Biochemist: The target is a cystatin domain-containing protein from the nematode Acrobeloides nanus, and the binder is a nanobody. Which surface does it cover? Both chains are numbered sequentially, so these are not standard antibody numbers.
Target: MNKRLYALFLFSVFCWYNIFVSGQCSLPGGICNQDPNSTEFQNVLKLALDEFNTKEQKNCDCLYETISVSNVSSQVVAGLLWRFEAVVAPNCDKGVQPQAYNFTVWIKVNGEAPEITWTPA
Starting nanobody: QVQLVESGGGSVQAGGSLRLSCAASGVIDSLRHMGWFRQAPGKQREFVAAIKVKGGRIYYADSVKGRFTITRDNAKNTMYLQMDSLKPEDTAVYYCNADRKDPGDYQLQYWGQGTQVTVSS

Folding the sequences together gives this model.
Amino acid sequence: MNKRLYALFLFSVFCWYNIFVSGQCSLPGGICNQDPNSTEFQNVLKLALDEFNTKEQKNCDCLYETISVSNVSSQVVAGLLWRFEAVVAPNCDKGVQPQAYNFTVWIKVNGEAPEITWTPA
Amino acid sequence: QVQLVESGGGSVQAGGSLRLSCAASGVIDSLRHMGWFRQAPGKQREFVAAIKVKGGRIYYADSVKGRFTITRDNAKNTMYLQMDSLKPEDTAVYYCNADRKDPGDYQLQYWGQGTQVTVSS
Repeated sequence: MNKRLYALFLFSVFCWYNIFVSGQCSLPGGICNQDPNSTEFQNVLKLALDEFNTKEQKNCDCLYETISVSNVSSQVVAGLLWRFEAVVAPNCDKGVQPQAYNFTVWIKVNGEAPEITWTPA
Repeated sequence: QVQLVESGGGSVQAGGSLRLSCAASGVIDSLRHMGWFRQAPGKQREFVAAIKVKGGRIYYADSVKGRFTITRDNAKNTMYLQMDSLKPEDTAVYYCNADRKDPGDYQLQYWGQGTQVTVSS
């Protein structure tokens, strides 16, 4: 029996086991921190901000914009569930203070429209 | 890429003053906002102040309004936070933040490393 071949086989099995156990992201339902500047998240942010403006901006030309985005995570749950915090303010002088919101964007597996919600942080 | 470097943190007695600086470098032509956030131990990061690069519109959190002043030197691409009448509850790590818009309508976020501010009774 070739000792080198036997060692490579055991090493391969051990590496697969460590991959499955070492990170929450690799497990169903695990929560993964995400880079706010990634293409994947930036597309999610665009959807969330568009929905926020549709629902919250009713009677002026003053769209809300993000001041900052932080605490971005994703979770695999019958699709992909994104969570993040964003500080938003209107882009006009309405005396409105910047406000932090916790956003949730659920991208579903079955082709339904994303579910987008927010609550004051 | 945008790099942000904070300076000016330190320790001061209540009622004292500190001035924080944040120098921006890199791809800075499309910066939209620069701002300050803070995080006290065991608390979530909170908004302090921001300045819109174009037009210079300024935002303050209610807790600092009248005591803190944000300014920006366009020639140096440096933002400042003058903190007067400091209180023990102002003790936190202060972070510089900036965002920029790239040609793809993405709103890219950048954070500095943080600078400690300690206000003793």

Structural biologist: It covers a mixed surface. On the target, a strand from Glu65 to Val69 runs through the middle, flanked by a helical patch around Gln42 and Lys46, the loop residue Asn37, and a second edge formed by Val87, Ala89, Pro90 and Pro98. The binder's Arg32 (CDR1) and Lys52 (CDR2) both form salt bridges with the target's Glu65. Its Tyr59 (CDR2) lies over Ile67, Ala89 and Pro98, while CDR3 reaches the helix and Asn37. Poses and rankings alike are computed, the rankings from how a model scores the interface; nothing here is measured.

Biochemist: Take two CDR3 mutations together, Asn97 to Gln and Tyr106 to Asn. Asn97 only grazes the target's Ile67 and Ser68. Tyr106 rests against Thr39 and Gln42 and hydrogen-bonds to Asn43. What happens?

Structural biologist: The variant ranks higher than the start and becomes the template, with both mutations carried forward. The Gln97 side chain now hydrogen-bonds to the backbone of the target's Ile67 and touches Ser68. Asn106 keeps contact with Gln42 and gains a hydrogen bond to Lys46. A likely reason is better-placed polar groups, though the pair doesn't show which mutation matters more.

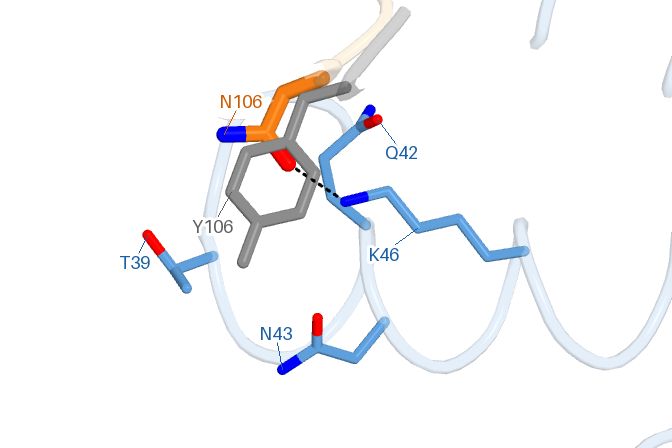
Tyr106 to Asn, with the old side chain in gray, the new one in orange and the target's Thr39, Gln42, Asn43 and Lys46 in blue. These views use one predicted model apiece and draw its polar contacts as dashes; the text counts only contacts that most of the models share.

Biochemist: Next, Tyr59 to Val in CDR2 with Gly104 to Trp in CDR3. Tyr59 covers the target's Ile67, Ala89 and Pro98; Gly104 offers only a backbone hydrogen bond to Lys46.

Structural biologist: Predicted binding is weaker, so the template stays. Val59 reaches only Pro98, while Trp104 keeps the backbone bond to Lys46. The smaller side chain at 59 probably leaves nonpolar surface uncovered, but a share of the loss could belong to Trp104.

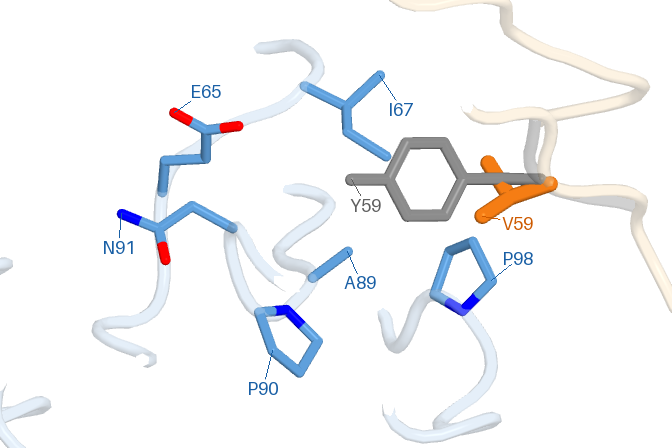
Tyr59 to Val, beside the target's Glu65, Ile67, Ala89, Pro90, Asn91 and Pro98.

Biochemist: What about Arg57 to Lys and Tyr59 to Ala, both in CDR2? Arg57 lies against the target's Cys92, and Tyr59 has the same three neighbors as before.

Structural biologist: This one ranks lower, and the template is unchanged. Lys57 has only a marginal contact with Asp93, and Ala59 touches Pro98 alone. The binder's Arg32 also loses its hydrogen bond to the backbone of Thr66. Lost side-chain bulk at 59 is again a plausible cause, with the change at 57 mixed in.

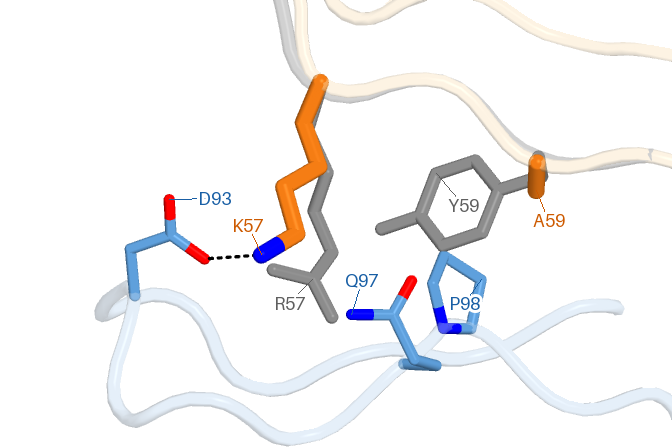
Arg57 to Lys and Tyr59 to Ala, with the old binder laid onto the new pose and the target's Asp93, Gln97 and Pro98 drawn.

Biochemist: Now a single mutation, Gln109 to Thr, late in CDR3. The Gln109 backbone bonds to the target's Asn37, and its side chain lies along Ser68 and Val69 and hydrogen-bonds to the backbone of Val69.

Structural biologist: Predicted binding is weaker, and Gln109 stays in the template. Thr109 keeps the backbone bond to Asn37 but loses everything the side chain was doing. Thr is probably too short to replace Gln here.

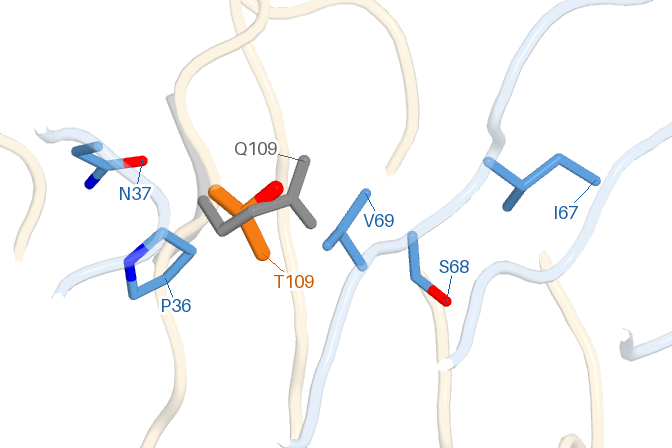
Gln109 to Thr, with the target's Pro36, Asn37, Ile67, Ser68 and Val69.

Biochemist: Then Asp99 to Met with Leu108 to Asp, both in CDR3. Asp99 sits at the margin of the target's Thr66 and Ile67, and Leu108 rests against Asn37.

Structural biologist: The ranking is about level, so neither mutation is carried forward. Met99 and Asp108 keep the contacts of the residues they replace. Nearby, the binder's His33 trades its contacts with Glu65 for a hydrogen bond to the backbone of Ile67. Offsetting effects can't be ruled out in a pair.

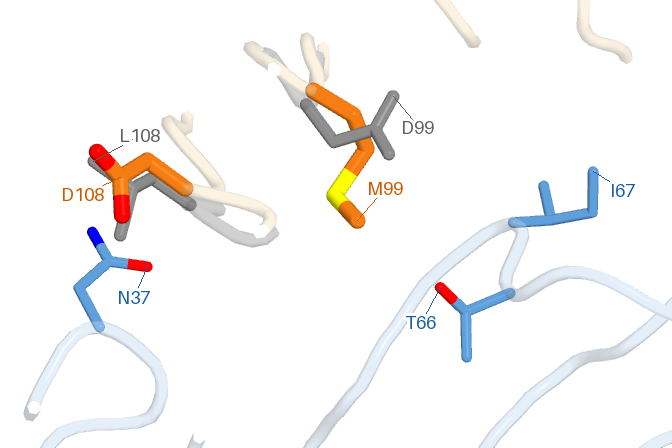
Leu108 to Asp and Asp99 to Met, near the target's Asn37, Thr66 and Ile67.

Biochemist: Consider Gln107 to Glu alone. In the template, this CDR3 residue makes a backbone hydrogen bond to the target's Gln42.

Structural biologist: There is no clear change, and the template keeps Gln107. Glu107 retains the backbone bond and adds a side-chain hydrogen bond to Thr66, while the binder's Phe47 loses contact with Val87. The main contact comes from the backbone, which may be why the swap is tolerated.

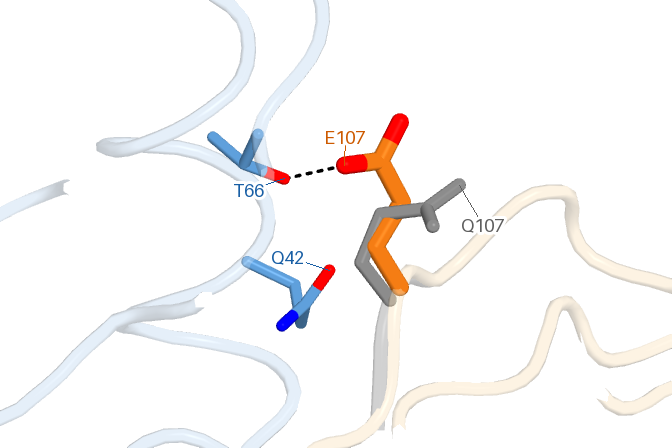
Gln107 to Glu, with the target's Gln42 and Thr66.

Biochemist: And Gln107 to His, starting from the same backbone bond to Gln42?

Structural biologist: It comes out much the same as the template, which stands. His107 preserves that bond. Around it, the binder's Tyr59 gains a hydrogen bond to the backbone of Pro90, while Arg32 loses one to the backbone of Thr66. Again, the contact that persists doesn't depend on the side chain.

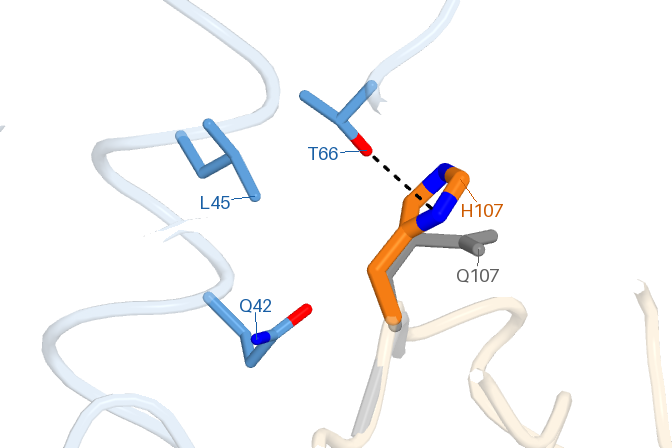
Gln107 to His, with the target's Gln42, Leu45 and Thr66.

Biochemist: Try Lys52 to Phe in CDR2 with Gln107 to Lys in CDR3. Lys52 forms a salt bridge with the target's Glu65, and Gln107 has its backbone bond to Gln42.

Structural biologist: This variant ranks far lower, and both mutations are dropped. The model no longer places the binder with confidence, so there are no new contacts worth reading. Phe can't pair with the acidic Glu65, which may contribute, but Lys107 could be at fault too.

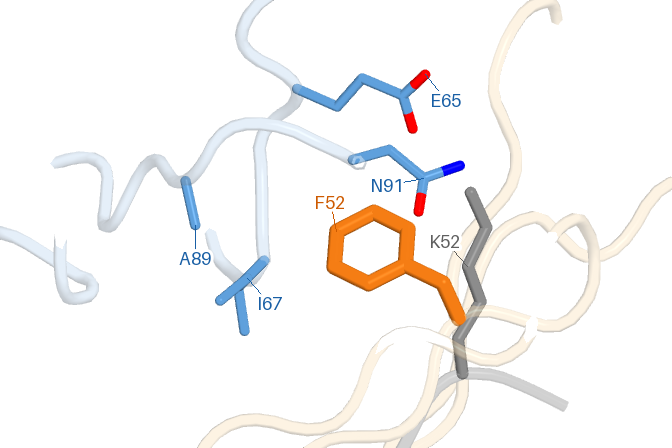
Lys52 to Phe, near the target's Glu65, Ile67, Ala89 and Asn91.

Biochemist: Asp99 to Leu comes with Gln107 to Glu. Asp99 has slight contact with the target's Thr66 and Ile67; Gln107 still bonds to Gln42 through its backbone.

Structural biologist: Predicted binding is stronger, and both mutations enter the template. Leu99 now sits firmly against Ile67, and Glu107 keeps the backbone bond. Glu107 alone left the ranking about level, so the gain seems to need Leu99, by itself or in combination. A nonpolar side chain suits Ile67 better than a charged one.

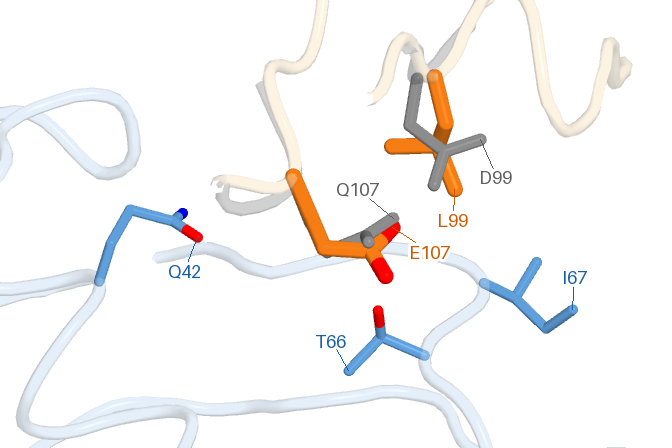
Gln107 to Glu and Asp99 to Leu, with the target's Gln42, Thr66 and Ile67.

Biochemist: Lys101 to Val is another single CDR3 mutation. Lys101 has no steady contact with the target.

Structural biologist: The variant ranks higher, and Val101 joins the template. Val101 has no steady contact with the target either, so the interface doesn't explain the gain. An effect within the binder is possible, but nothing here shows it.

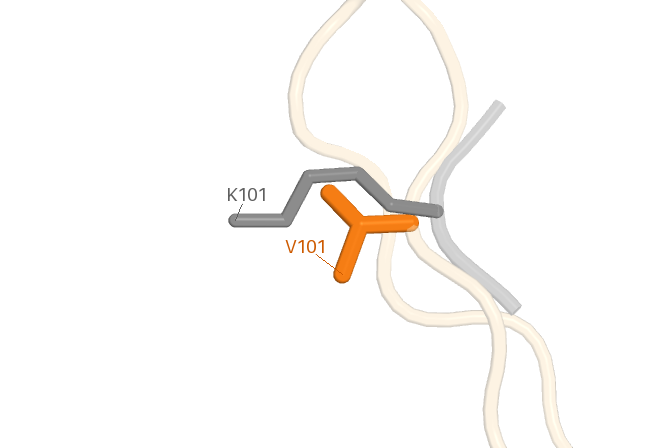
Lys101 to Val, with no target residue close enough to be drawn.

Biochemist: With that template, take Leu99 to Ile and Gly104 to Ala. Leu99 now has only light contact with the target's Thr66 and Ile67, and Gly104 has its backbone bond to Lys46.

Structural biologist: It ranks lower, so Leu99 and Gly104 stay. Ile99 actually sits closer against Ile67, and Ala104 keeps the backbone bond. Elsewhere, the binder's Lys52 loses a hydrogen bond to Asn91 and Gln109 loses contact with Ser68. Those losses may outweigh the local gain, but the pair hides which mutation causes them.

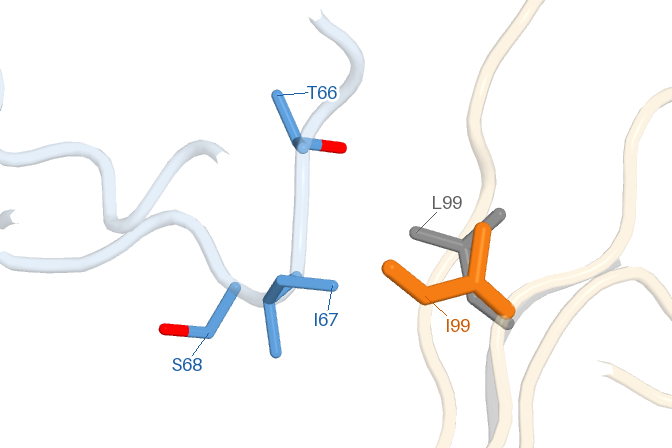
Leu99 to Ile, with the target's Thr66, Ile67 and Ser68.

Biochemist: Asp105 to Leu and Gln109 to Tyr are next. Asp105 lies at the edge of the target's Gln42 and Lys46, while Gln109 holds Asn37, Ser68 and Val69 as described.

Structural biologist: Predicted binding is far weaker, and the template holds. Tyr109 makes plenty of contacts, with Pro36, Ser68 and Val69 plus a hydrogen bond to Thr66, but no longer bonds to the backbone of Val69. The binder's Phe47 also loses Ile67 and Pro98. Perhaps the bulkier Tyr disturbs its surroundings, though Leu105 also removes a negative charge near Lys46.

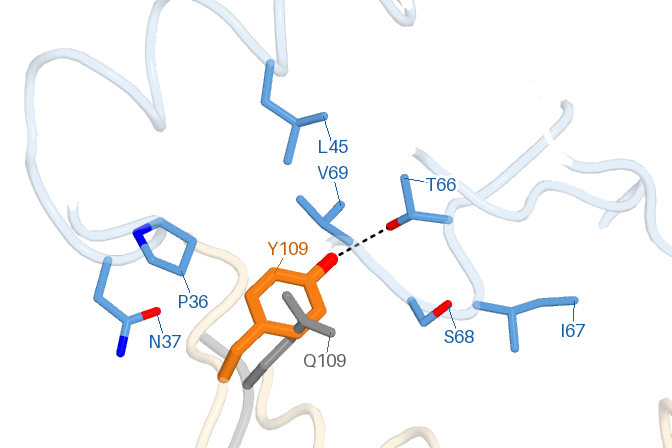
Gln109 to Tyr, with the target's Pro36, Asn37, Leu45, Thr66, Ile67, Ser68 and Val69.

Biochemist: Can larger aromatics work, with Tyr59 to Trp and Leu99 to Phe? Tyr59 covers the target's Ile67, Ala89 and Pro98 and hydrogen-bonds to the backbone of Pro90. Leu99 lightly touches Thr66 and Ile67.

Structural biologist: The pair ranks lower and isn't adopted. Trp59 covers the same three residues but loses the bond to Pro90, and Phe99 lies against Thr66 and Ile67. Hydrogen bonds from the binder's Arg32 to Thr66 and Lys52 to Asn91 also disappear. Added aromatic surface seems not to repay the lost polar contacts.

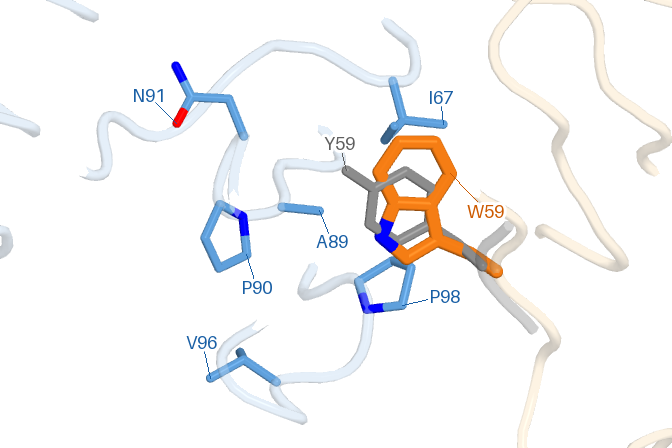
Tyr59 to Trp, with the target's Ile67, Ala89, Pro90, Asn91, Val96 and Pro98.

Biochemist: Ile58 to Thr in CDR2 comes with Gln109 to Thr. Ile58 has no steady target contact; Gln109 keeps its links to the target's Asn37, Ser68 and Val69.

Structural biologist: Predicted binding is weaker, and the template is retained. Thr58 still makes no steady contact, while Thr109 is left with just the backbone bond to Asn37. The shorter side chain at 109 is the likelier cause, but this pair alone can't prove it.

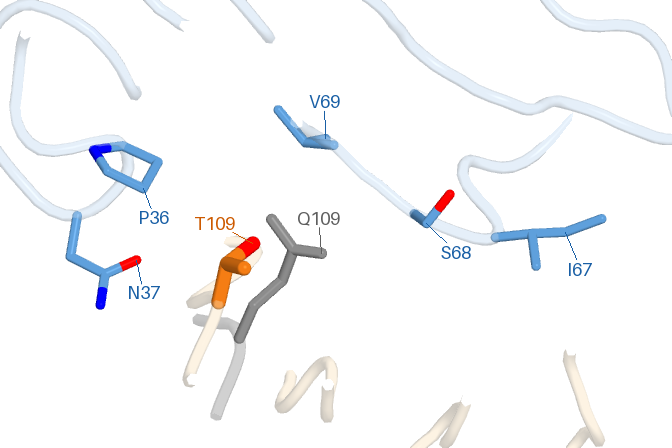
Gln109 to Thr in the variant that also carries Ile58 to Thr, with the target's Pro36, Asn37, Ile67, Ser68 and Val69.

Biochemist: What follows from Leu99 to Phe with Gln109 to Val? The old residues are the lightly placed Leu99, near the target's Thr66 and Ile67, and the well-connected Gln109.

Structural biologist: The variant ranks far lower, so neither is kept. Phe99 spreads over Thr66, Ser68 and Val69. Val109 touches Pro36 and keeps its backbone bond to Asn37, but can't make the side-chain hydrogen bond to Val69. The binder's Arg32 also loses its salt bridge with Glu65, and losing that charge pairing could help explain so large a drop.

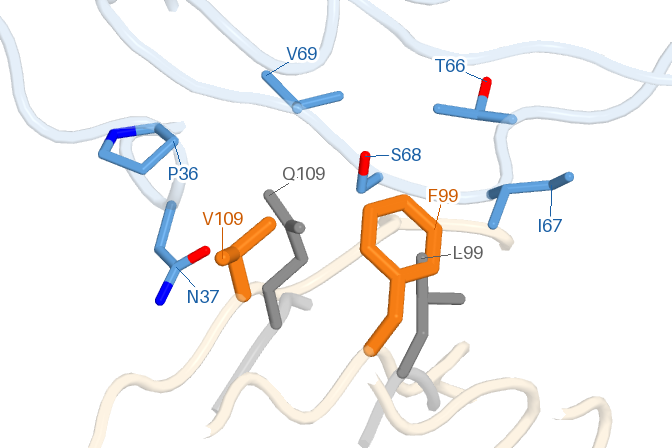
Gln109 to Val and Leu99 to Phe, with the target's Pro36, Asn37, Thr66, Ile67, Ser68 and Val69.

Biochemist: Asp105 to Gly is paired with Gln109 to Thr. Asp105 skirts the target's Gln42 and Lys46, and Gln109 has its usual contacts with Asn37, Ser68 and Val69.

Structural biologist: Predicted binding drops sharply, and the template stays put. Gly105 has a slight contact with Lys46 only, and Thr109 retains just its backbone bond to Asn37. Gly removes the negative charge near Lys46, a possible contributor alongside the shortened side chain at 109.

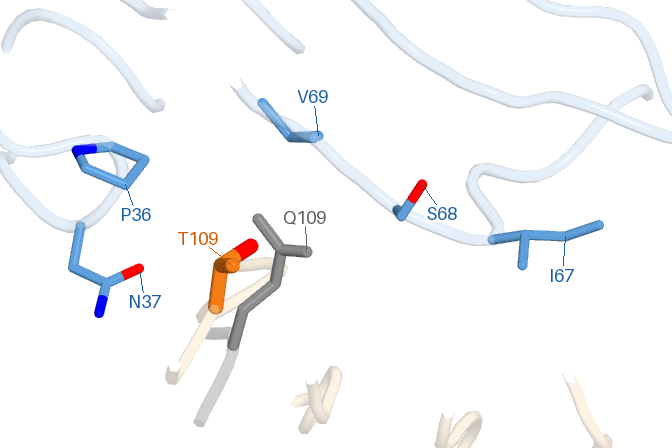
Gln109 to Thr in the variant that also carries Asp105 to Gly, with the target's Pro36, Asn37, Ile67, Ser68 and Val69.

Biochemist: And Gln109 to Thr on its own in the current template, where Gln109 still bonds to the target's Asn37 and Val69 and lies along Ser68?

Structural biologist: It ranks lower, as it did in the earlier template, and Gln109 remains. Only the backbone bond to Asn37 survives at this position, so side-chain length again looks important. The comparison also helps with the pairs: adding Thr58 made the result no clearly worse, whereas adding Gly105 went with a much larger drop.

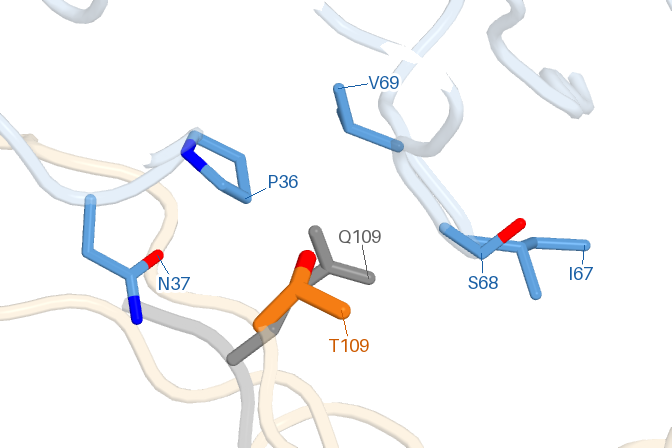
Gln109 to Thr as a single mutation in the current template, with the target's Pro36, Asn37, Ile67, Ser68 and Val69.

Biochemist: Take His33 to Lys in CDR1 with Tyr59 to Met. His33 lies against the target's Ile67 and hydrogen-bonds to its backbone. Tyr59 covers Ile67, Ala89 and Pro98 and bonds to the backbone of Pro90.

Structural biologist: Predicted binding is weaker, and the template is unchanged. Lys33 has only slight contact with Glu65 and Ile67. Met59 keeps Ala89 and Pro98 but loses Ile67 and the Pro90 bond. Flexible side chains may be poor substitutes for two aromatic rings here, with the blame unassigned between them.

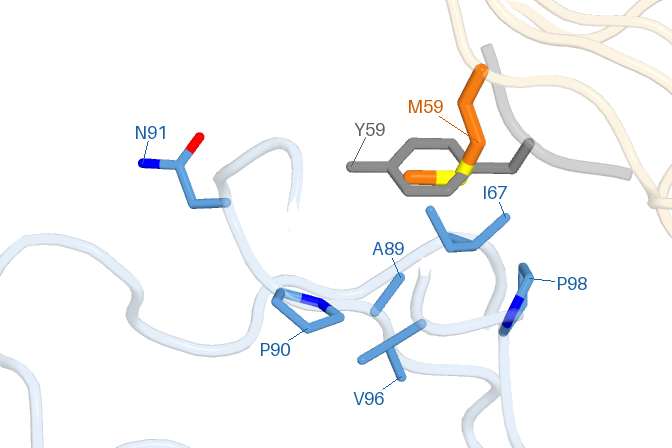
Tyr59 to Met, with the target's Ile67, Ala89, Pro90, Asn91, Val96 and Pro98.

Biochemist: Which design stands at the end?

Structural biologist: The template with Val101 remains the best. It carries Asn97 to Gln, Asp99 to Leu, Lys101 to Val, Tyr106 to Asn and Gln107 to Glu, and it ranks far higher than the start. Whether it really binds is unknown.
Best design: QVQLVESGGGSVQAGGSLRLSCAASGVIDSLRHMGWFRQAPGKQREFVAAIKVKGGRIYYADSVKGRFTITRDNAKNTMYLQMDSLKPEDTAVYYCQALRVDPGDNELQYWGQGTQVTVSS

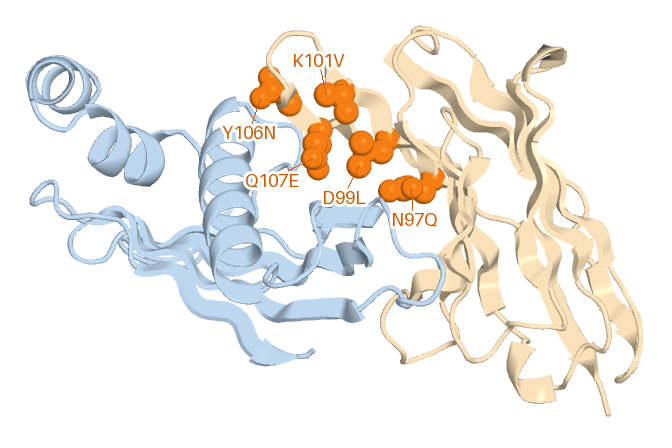
The whole complex, with the target in pale blue, the binder in pale orange and the side chains that differ from the start as orange spheres.

Biochemist: So what does this target want from a binder?

Structural biologist: The predictions favor basic side chains facing the target's Glu65, as Arg32 and Lys52 do. Arg32 was never mutated, and Lys52 changed only as part of a pair, so that lesson rests mostly on the contacts. At 59 they favor Tyr, which combines an aromatic face for Ile67, Ala89 and Pro98 with a hydrogen bond to Pro90. Val, Ala, Trp and Met all ranked lower there, though always with a second mutation.

Biochemist: And in CDR3?

Structural biologist: Gln109 has the firmest support. Thr ranks lower by itself in two templates, and Tyr and Val fare badly in pairs, so the position favors a side chain long and polar enough to reach the backbone of Val69. Position 107 is more forgiving: Gln, Glu and His rank about level when swapped alone. Leu looks favorable at 99, facing Ile67, whereas Ile and Phe appear only in weaker pairs. Gln97 and Asn106 came in together, so they share the credit for their polar contacts with Ile67 and Lys46. Keeping the acidic Asp105 near Lys46 also looks wise.

Biochemist: What should a designer avoid?

Structural biologist: Shortening Gln109, trimming Tyr59, or giving up the positive charges near Glu65. More contact isn't a reliable guide either: Tyr109 and Phe99 both gained neighbors in variants that ranked lower. And Val101 is a reminder that a mutation can improve the prediction without touching the target, for reasons the contacts don't reveal.